# Nanobody replacements against a Streptomyces STAS domain-containing protein

The target, a STAS domain-containing protein from Streptomyces: MTSPASPHHPGAGSLPVIAPQGEFDYGSVPWLREQIDTAADAHGGVILDAGGITFIDSTVFTLILMTHQRTHLRIANLQPRLAQVFGVYGIDRVLNLYPTVDAARTA

The starting nanobody binder, numbered sequentially rather than by an antibody scheme: QVQLQESGGGLVQAGGSLRLSCKASGIIIDLLTLTWYRQAPGKERELVALIVVIEYPHTVDSVKGRFTISRDNVQNTVYLEMNNLKPEDTAVYYCNAKYWSTFTGYWGQGTQVTVSS

Structure prediction before any mutation:
């Protein structure tokens, strides 16, 4: 992969935000991967506003982990129940988690 | 009764390699989330690697490129291949298996890995 192509890098508030809503499972993975990949590939990172995510299964969780290793992923507004699941696995110390989208933009 | 038994630990010189195994009995690992943790003296237990779905392994940044988690569902065993070991990798390594949808899980007794400089 080549070096950065542009001297005009977006500032801290310019990372794209995606805000999926509802429950996500293995059937959702292709759509969600495309949303994330498109945003991340175009901007070198993405903010996932997780405030509307009420459920994920293990395949969506795996997608999140793969995304973290591949690009700059910031996750905001993780609902308490999902935060508990992340904590059980110790992933909360691996991922870039923020209480709000604004916090994720300024990090 | 469900048991997870780690093996393969030991003393190794820096730069060396070890392969940890965790053999399960009393439960079939096929649909379980499998995790390796480690705990060095005076430190909290920390995640090293996990494999949630067949062929989707994850390792934490501190061991990325050096450690690989894998599973063999036929042998009912999960592995941690550790290469280019460093003194900071010294710890007791624990295997864990749990169902995704519950917090119920099983722990091994641990295997000591000691990396001499």
């Amino acid at each position: 992969m080549t070096s950065p192509a542009s001297p005009h890098h977006p500032g801290a508030g310019s990372l794209p935000v995606i805000a999926p809503q509802g429950e996500f499972d293995y059937g959702s993975v292709p759509w969600l991967r495309e949303q994330i990949d498109t945003a991340a590939d175009a901007h070198g990172g993405v903010i996932l506003d997780a405030g509307g995510i009420t459920f994920i299964d293990s395949t969506v969780f795996t997608l999140i982990l793969m995304t973290h290793q591949r690009t700059h992923l910031r996750i905001a507004n993780l609902q308490p129940r999902l935060a508990q699941v992340f904590g059980v696995y110790g992933i909360d110390r691996v991922l870039n988690l923020y209480p709000t989208v604004d916090a994720a933009r300024t990090a | 009764q469900v048991q997870l038994q780690e093996s393969g630990g030991g003393l190794v010189q820096a730069g060396g390699s070890l392969r940890l195994s965790c053999k399960a009995s009393g439960i079939i690992i096929d649909l379980l989330t499998l995790t390796w943790y480690r705990q060095a003296p005076g430190k909290e237990r920390e995640l090293v690697a996990l494999i949630v779905v067949i062929e989707y392994p994850h390792t934490v940044d501190s061991v990325k490129g050096r450690f690989t988690i894998s599973r063999d569902n036929v042998q009912n065993t999960v592995y941690l291949e550790m290469n280019n070991l460093k003194p900071e990798d010294t710890a007791v390594y624990y295997c864990n298996a749990k169902y995704w949808s519950t917090f119920t899980g099983y722990w091994g007794q641990g295997t000591q890995v000691t990396v001499s400089s």

All structures and outcomes here were computed, not measured, and real binding may differ.

## Step 1: valine 53 to proline, histidine 58 to tyrosine, tryptophan 100 to phenylalanine

With these replacements, the binder ranked far better than the starting design and became the running best. The start had no reliable placement on the target. Now Phe100, in CDR3, lay against target Ile56, Asp57, Ser58, Phe61, Val85 and Tyr89, and its backbone hydrogen-bonded to that tyrosine. This largely hydrophobic patch would suit a nonpolar ring.

In CDR2, Tyr58 rested on target Leu65 and Gln69, while Pro53 only grazed target Ser58. The ring contacts looked most substantial, but the gain belonged to the three replacements together.

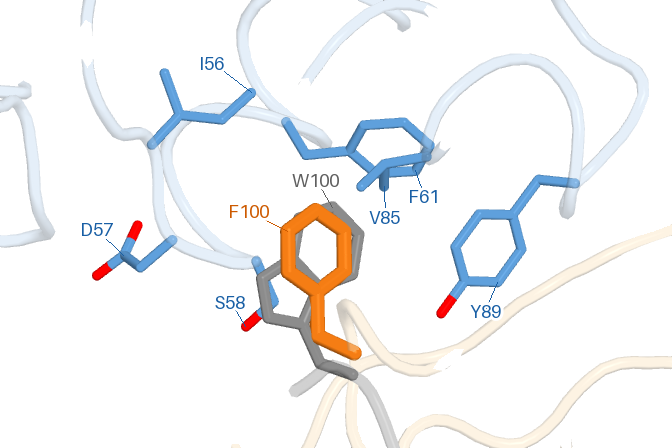
Tryptophan 100 to phenylalanine near target Ile56, Phe61, Val85 and Tyr89, with the old side chain gray, the new one orange and target residues blue. Dashes in these pictures mark polar contacts in a single prediction; a bond that most other predictions lack is treated as absent in the text.

## Step 2: phenylalanine 100 to serine

This variant ranked far worse than the running best and was discarded. The model could no longer place it with confidence. Serine is small and polar and could hardly cover the surface from target Ile56 to Tyr89. Because nothing else changed, this was direct evidence that the predicted complex depended on the binder's Phe100 side chain.

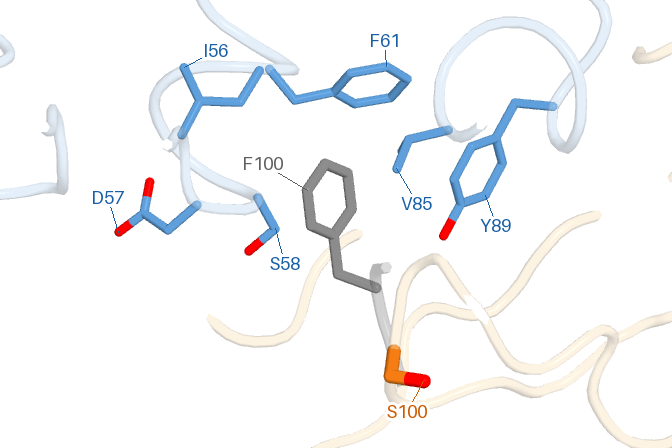
Phenylalanine 100 to serine, overlaid on the earlier pose beside target Ile56, Phe61, Val85 and Tyr89.

## Step 3: tyrosine 56 to asparagine, phenylalanine 100 to tyrosine, phenylalanine 103 to tryptophan

The trio underperformed the running best badly in silico and was dropped. Binder Tyr56 had touched target Thr62 and Met66, and binder Phe103 had touched target Gln84 and Val88. No dependable pose remained. A hydroxyl on ring 100 may have been awkward to bury, though either other replacement could have contributed.

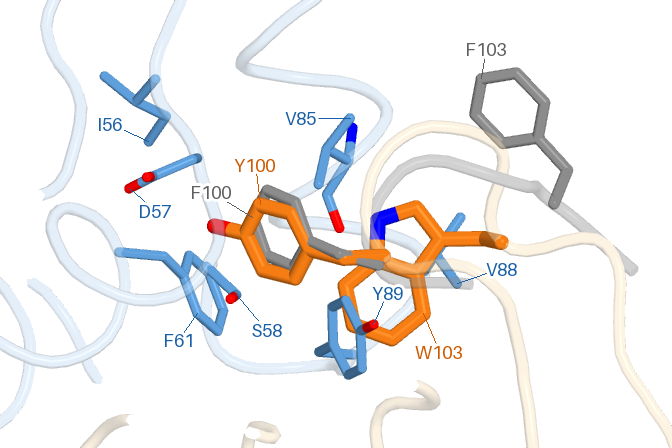
Phenylalanine 100 to tyrosine and phenylalanine 103 to tryptophan, overlaid on the earlier pose near target Phe61, Val85, Val88 and Tyr89.

## Step 4: lysine 98 to arginine

Arginine ranked better, giving a new running best. Both the old and new CDR3 side chains lay against target Val88 and Tyr89, and the binder's framework residue Tyr37 now also packed against that tyrosine. Arginine keeps the positive charge but ends in a broad, flat group, which may have fitted better beside an aromatic ring.

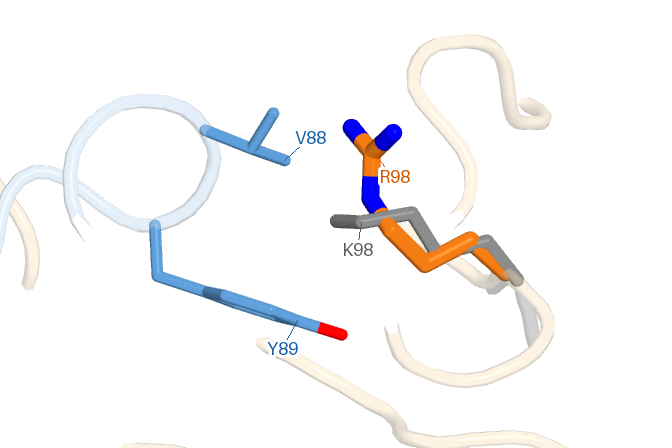
Lysine 98 to arginine beside target Val88 and Tyr89.

## Step 5: leucine 50 to isoleucine, tyrosine 56 to lysine

The pair ranked far worse than the running best and was not kept. In CDR2, Leu50 had met target Phe61, and Tyr56 had by then settled against target Thr59 and Thr62. The variant had no trustworthy placement. Isoleucine branches closer to the backbone than leucine, and lysine introduces a charge, so either shape or polarity could have been responsible.

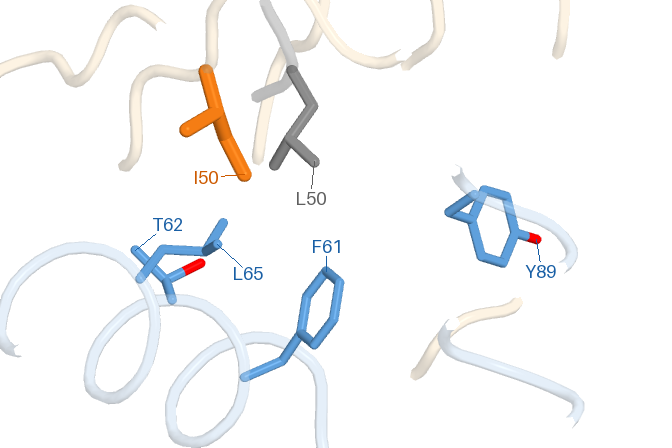
Leucine 50 to isoleucine near target Phe61, Thr62, Leu65 and Tyr89.

## Step 6: leucine 50 to tyrosine, threonine 59 to asparagine, phenylalanine 103 to tyrosine

Against the running best, this combination ranked far worse and was set aside. Its position on the target became uncertain. Binder Thr59 had hydrogen-bonded to target Gln69 through its backbone, which asparagine could in principle also do. Crowding of target Phe61 by the bulkier Tyr50 was a plausible cause, although the Tyr103 hydroxyl near target Gln84 and Val88 was also new.

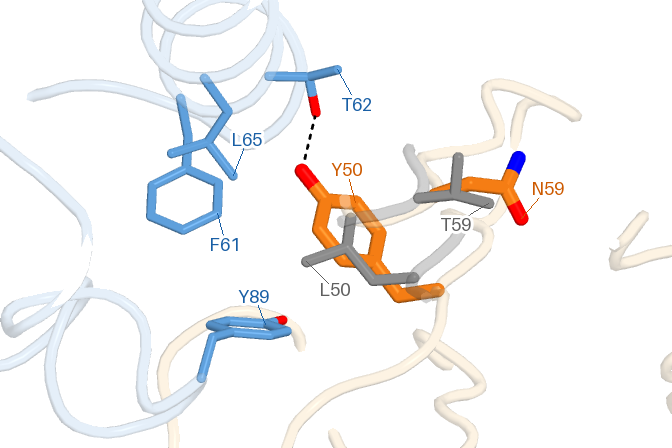
Leucine 50 to tyrosine and threonine 59 to asparagine, shown with target Phe61, Thr62, Leu65 and Tyr89.

## Step 7: leucine 50 to glutamine, tyrosine 58 to leucine, serine 101 to tryptophan

These replacements underperformed heavily in silico, leaving the running best unchanged. No convincing complex emerged. They made the binder's partner for target Phe61 polar, removed the ring lying on target Leu65 and Gln69, and put a very large side chain where serine had touched target Val85. Any of these could have disturbed the fit.

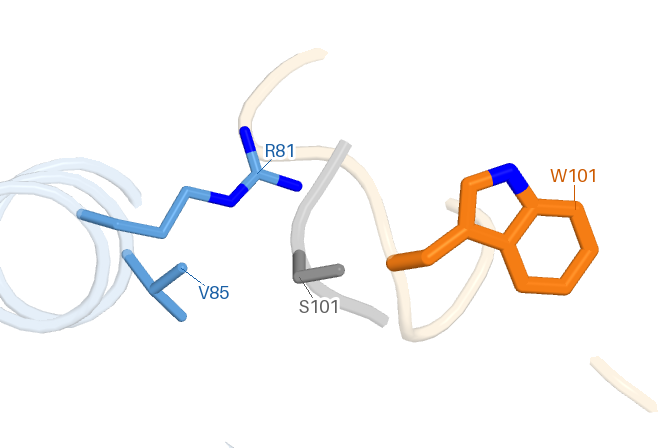
Serine 101 to tryptophan, overlaid on the earlier pose near target Arg81 and Val85.

## Step 8: threonine 33 to valine, tyrosine 56 to valine

The double replacement outperformed the running best in silico and took its place. In CDR1, Val33 kept threonine's contact with target Tyr89, offering a similar shape with a methyl in place of the hydroxyl. Binder Val56 touched target Thr62 and Met66, where tyrosine had touched Thr59 and Thr62.

Both valines plausibly suited their nonpolar neighbors, though their contributions could not be separated. The gain came despite binder Ser101 losing contact with target Val85.

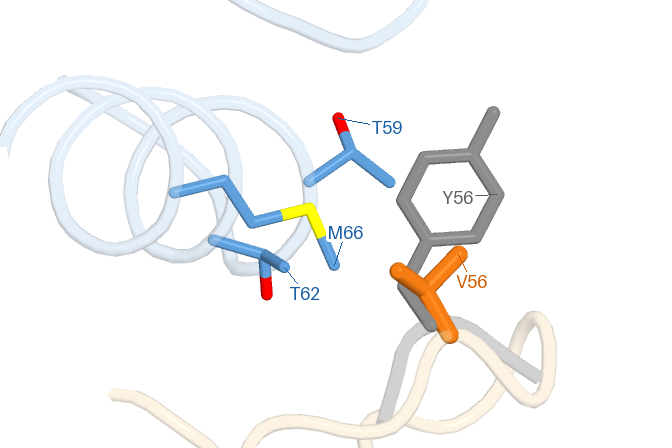
Tyrosine 56 to valine beside target Thr59, Thr62 and Met66.

## Step 9: valine 56 to leucine, tyrosine 58 to glutamate, phenylalanine 100 to isoleucine

This design ranked far worse than the running best and was rejected. It lacked a reliable pose. Isoleucine kept binder position 100 hydrophobic but lost the flat ring, while glutamate brought a charge to the position facing target Leu65. With both aromatic contacts altered, little could be learned about the binder's Leu56.

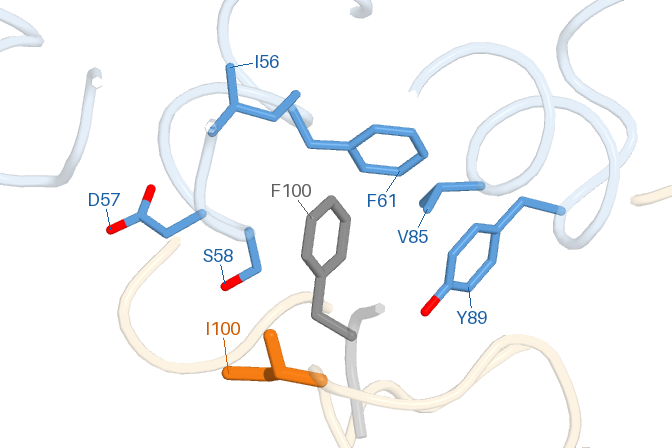
Phenylalanine 100 to isoleucine, overlaid on the earlier pose among target Ile56, Phe61, Val85 and Tyr89.

## Step 10: tyrosine 58 to threonine, phenylalanine 100 to tyrosine

The running best stayed, as this pair ranked far worse. The model could not settle on a placement. Threonine was probably too short to cover target Leu65 and Gln69 as tyrosine had. Binder Tyr100 had also appeared in step 3, which suggested that its hydroxyl was unwelcome, but it was never tested alone.

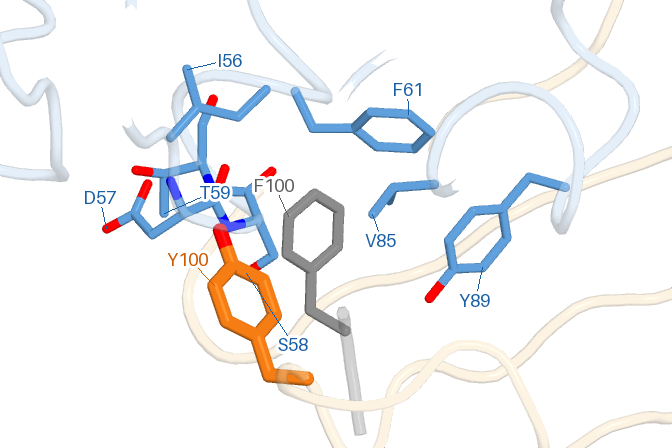
Phenylalanine 100 to tyrosine, overlaid on the earlier pose near target Ile56, Thr59, Phe61 and Tyr89.

## Step 11: threonine 35 to alanine, valine 52 to isoleucine, valine 56 to alanine

The variant ranked worse than the running best and was not carried forward. It retained a pose in which binder Ile52 reached target Phe61 as well as Ser58, and binder Leu50 gained target Leu65. However, binder Ala56 only brushed target Thr62 and Met66, and binder Ala35 lost threonine's faint contact with target Tyr89.

Binder Tyr37 also lost its hydrogen bond to the target's Val88 backbone, and binder Ile54 left target Tyr26. The losses apparently outweighed the added packing.

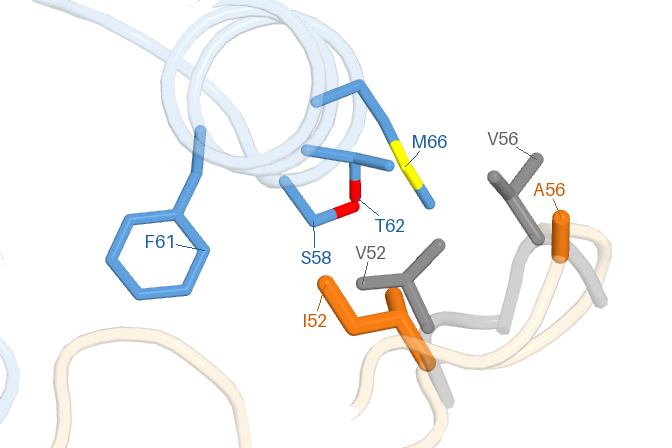
Valine 52 to isoleucine and valine 56 to alanine near target Ser58, Phe61, Thr62 and Met66.

## Step 12: valine 33 to threonine, tyrosine 58 to histidine, arginine 98 to lysine

Restoring these starting residues made the design rank far worse than the running best, so it was dropped. Its placement was no longer credible. Binder Thr33 and Lys98 had both been compatible with a pose in step 1, which cast suspicion on His58. That smaller, more polar ring may have covered target Leu65 poorly, although the combined losses could also have mattered.

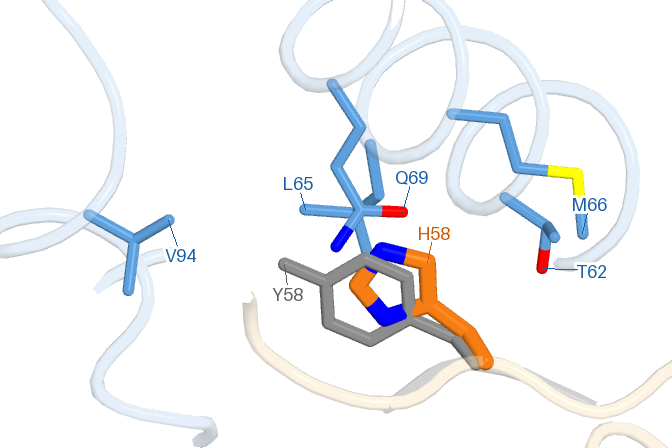
Tyrosine 58 to histidine, overlaid on the earlier pose near target Leu65, Met66 and Gln69.

## Step 13: isoleucine 54 to aspartate, threonine 59 to isoleucine, threonine 102 to serine

This set outperformed the running best in silico and was carried forward. Binder Asp54 gave up isoleucine's contacts with target Tyr26 and Thr59 and found no steady partner. Binder Ile59 preserved the backbone hydrogen bond to target Gln69, and binder Ser102, like threonine, only skimmed target Val88.

The replaced residues' own contacts therefore did not explain the gain. Nearby, binder Glu55 now packed against and hydrogen-bonded to target Thr59, and binder Leu50 reached target Leu65, while binder Val56 lost target Thr62. CDR2 may have settled into a better fit.

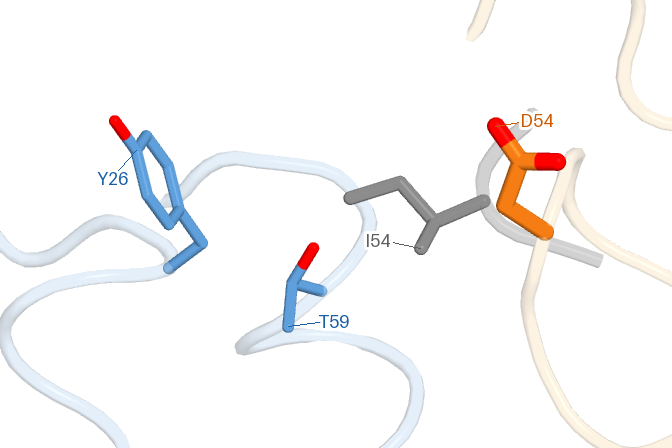
Isoleucine 54 to aspartate beside target Tyr26 and Thr59.

## Step 14: valine 33 to glutamate, arginine 98 to tyrosine, phenylalanine 100 to tryptophan

The result ranked far worse than the running best and was discarded. All three binder positions had touched target Tyr89, and now no firm pose was found. Glutamate added a charge at a nonpolar contact, tyrosine replaced a flexible side chain with a rigid ring, and tryptophan restored the starting bulk at position 100. The damage could not be assigned to any one of them.

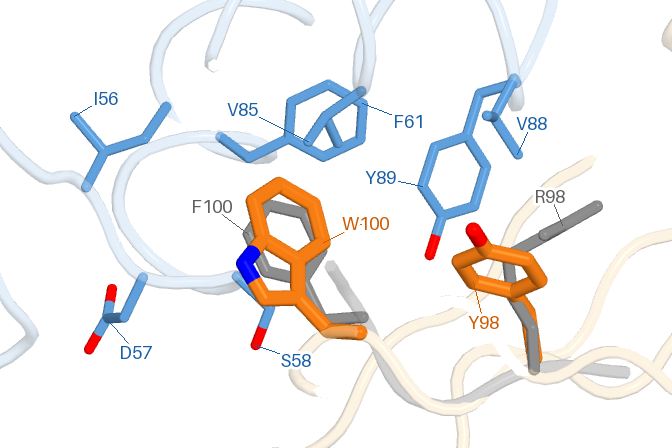
Phenylalanine 100 to tryptophan and arginine 98 to tyrosine near target Phe61, Val85, Val88 and Tyr89.

## Step 15: leucine 50 to glutamate, proline 57 to serine

In silico, the pair fell far short of the running best and was not adopted. The model again offered no dependable placement. Binder Leu50 had lain against target Phe61 and Leu65, an unfavorable setting for a carboxylate. Binder Pro57 had scarcely touched target Met66, but removing its rigid ring might have loosened CDR2.

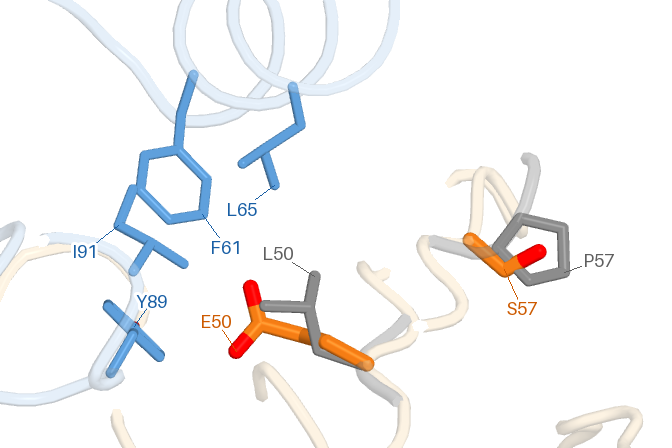
Leucine 50 to glutamate and proline 57 to serine, overlaid on the earlier pose near target Phe61, Leu65, Tyr89 and Ile91.

## Step 16: isoleucine 59 to valine, phenylalanine 103 to tyrosine

This variant ranked about level with the running best, which was retained. Binder Val59 kept the backbone hydrogen bond to target Gln69. Binder Phe103 had packed against target Arg81, Gln84, Val85 and Val88, whereas tyrosine only grazed Gln84 and Val88. Binder Lys64 lost its hydrogen bond to target Gln69, and binder Phe100 lost target Ile56.

The contacts did not explain why these losses cost so little. The tolerance did suggest that Tyr103 alone had not caused the drop in step 6.

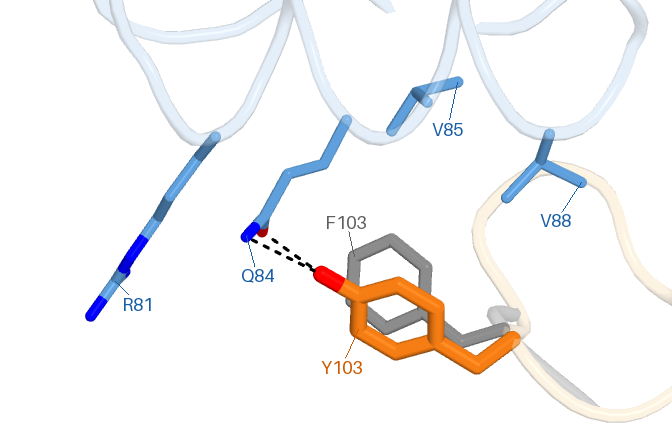
Phenylalanine 103 to tyrosine beside target Arg81, Gln84, Val85 and Val88.

## Step 17: phenylalanine 100 to histidine

Histidine ranked far worse, and the running best stood. The binder shifted to a different pose, with His100 touching target Thr59 and making backbone hydrogen bonds with target Ser58 and Thr59. Binder Arg98 and Tyr99 now met target Ser58, and binder Phe103 met target Ile56.

Meanwhile, binder Val33, Tyr37 and Leu50 lost their respective contacts with target Tyr89, Val88 and Phe61. A polar ring apparently could not hold phenylalanine's hydrophobic site, and the new contacts did not compensate.

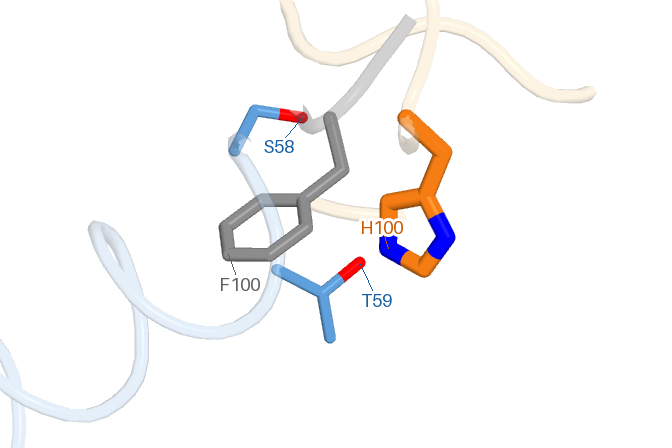
Phenylalanine 100 to histidine beside target Ser58 and Thr59, with the two binders superimposed.

## The final design and what the target wants

The best design overall came from step 13 and carried the replacements from steps 1, 4, 8 and 13. It ranked far better than the start and had a confidently predicted interface.

Its sequence: QVQLQESGGGLVQAGGSLRLSCKASGIIIDLLVLTWYRQAPGKERELVALIVPDEVPYIVDSVKGRFTISRDNVQNTVYLEMNNLKPEDTAVYYCNARYFSSFTGYWGQGTQVTVSS

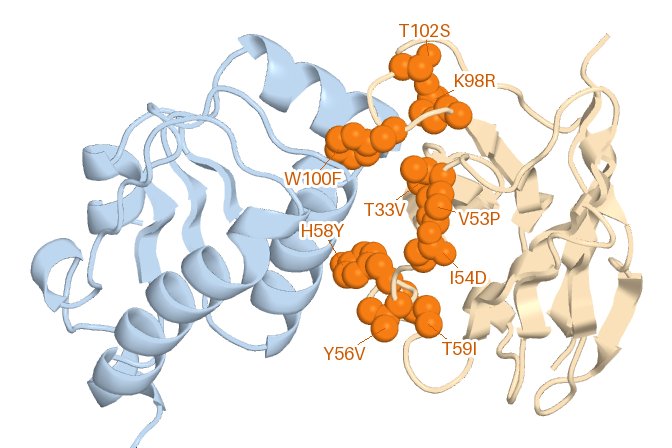
The whole final complex, with the target pale blue, the binder pale orange and side chains differing from the start as orange spheres.

The predictions favor a binder that covers the target's largely hydrophobic helical surface around Phe61, Leu65, Val85, Val88 and Tyr89. The clearest preference is for phenylalanine at binder position 100. Around target Val88 and Tyr89, they favor arginine over lysine at binder position 98, supported by binder Val33, Tyr37 and Phe103, with tyrosine tolerated at 103.

In CDR2, they favor Leu50 against target Phe61 and Leu65, Tyr58 across target Leu65, Met66 and Gln69, and a compact hydrophobic Val56 on target Met66. These preferences are less certain because they come from combined replacements. Binder position 59 bonds through its backbone and accepts threonine, isoleucine or valine.

Polar contacts complete the modelled interface: binder Glu55 hydrogen-bonds to target Thr59, binder Asp61 and Lys64 hydrogen-bond to target Gln69, and binder Glu44 forms a salt bridge with target Arg93. The predictions argue most firmly against small or polar residues at binder position 100, and more tentatively against charge at 33, 50 or 58, extra bulk at 50 or 100, and loss of the tyrosine ring at 58.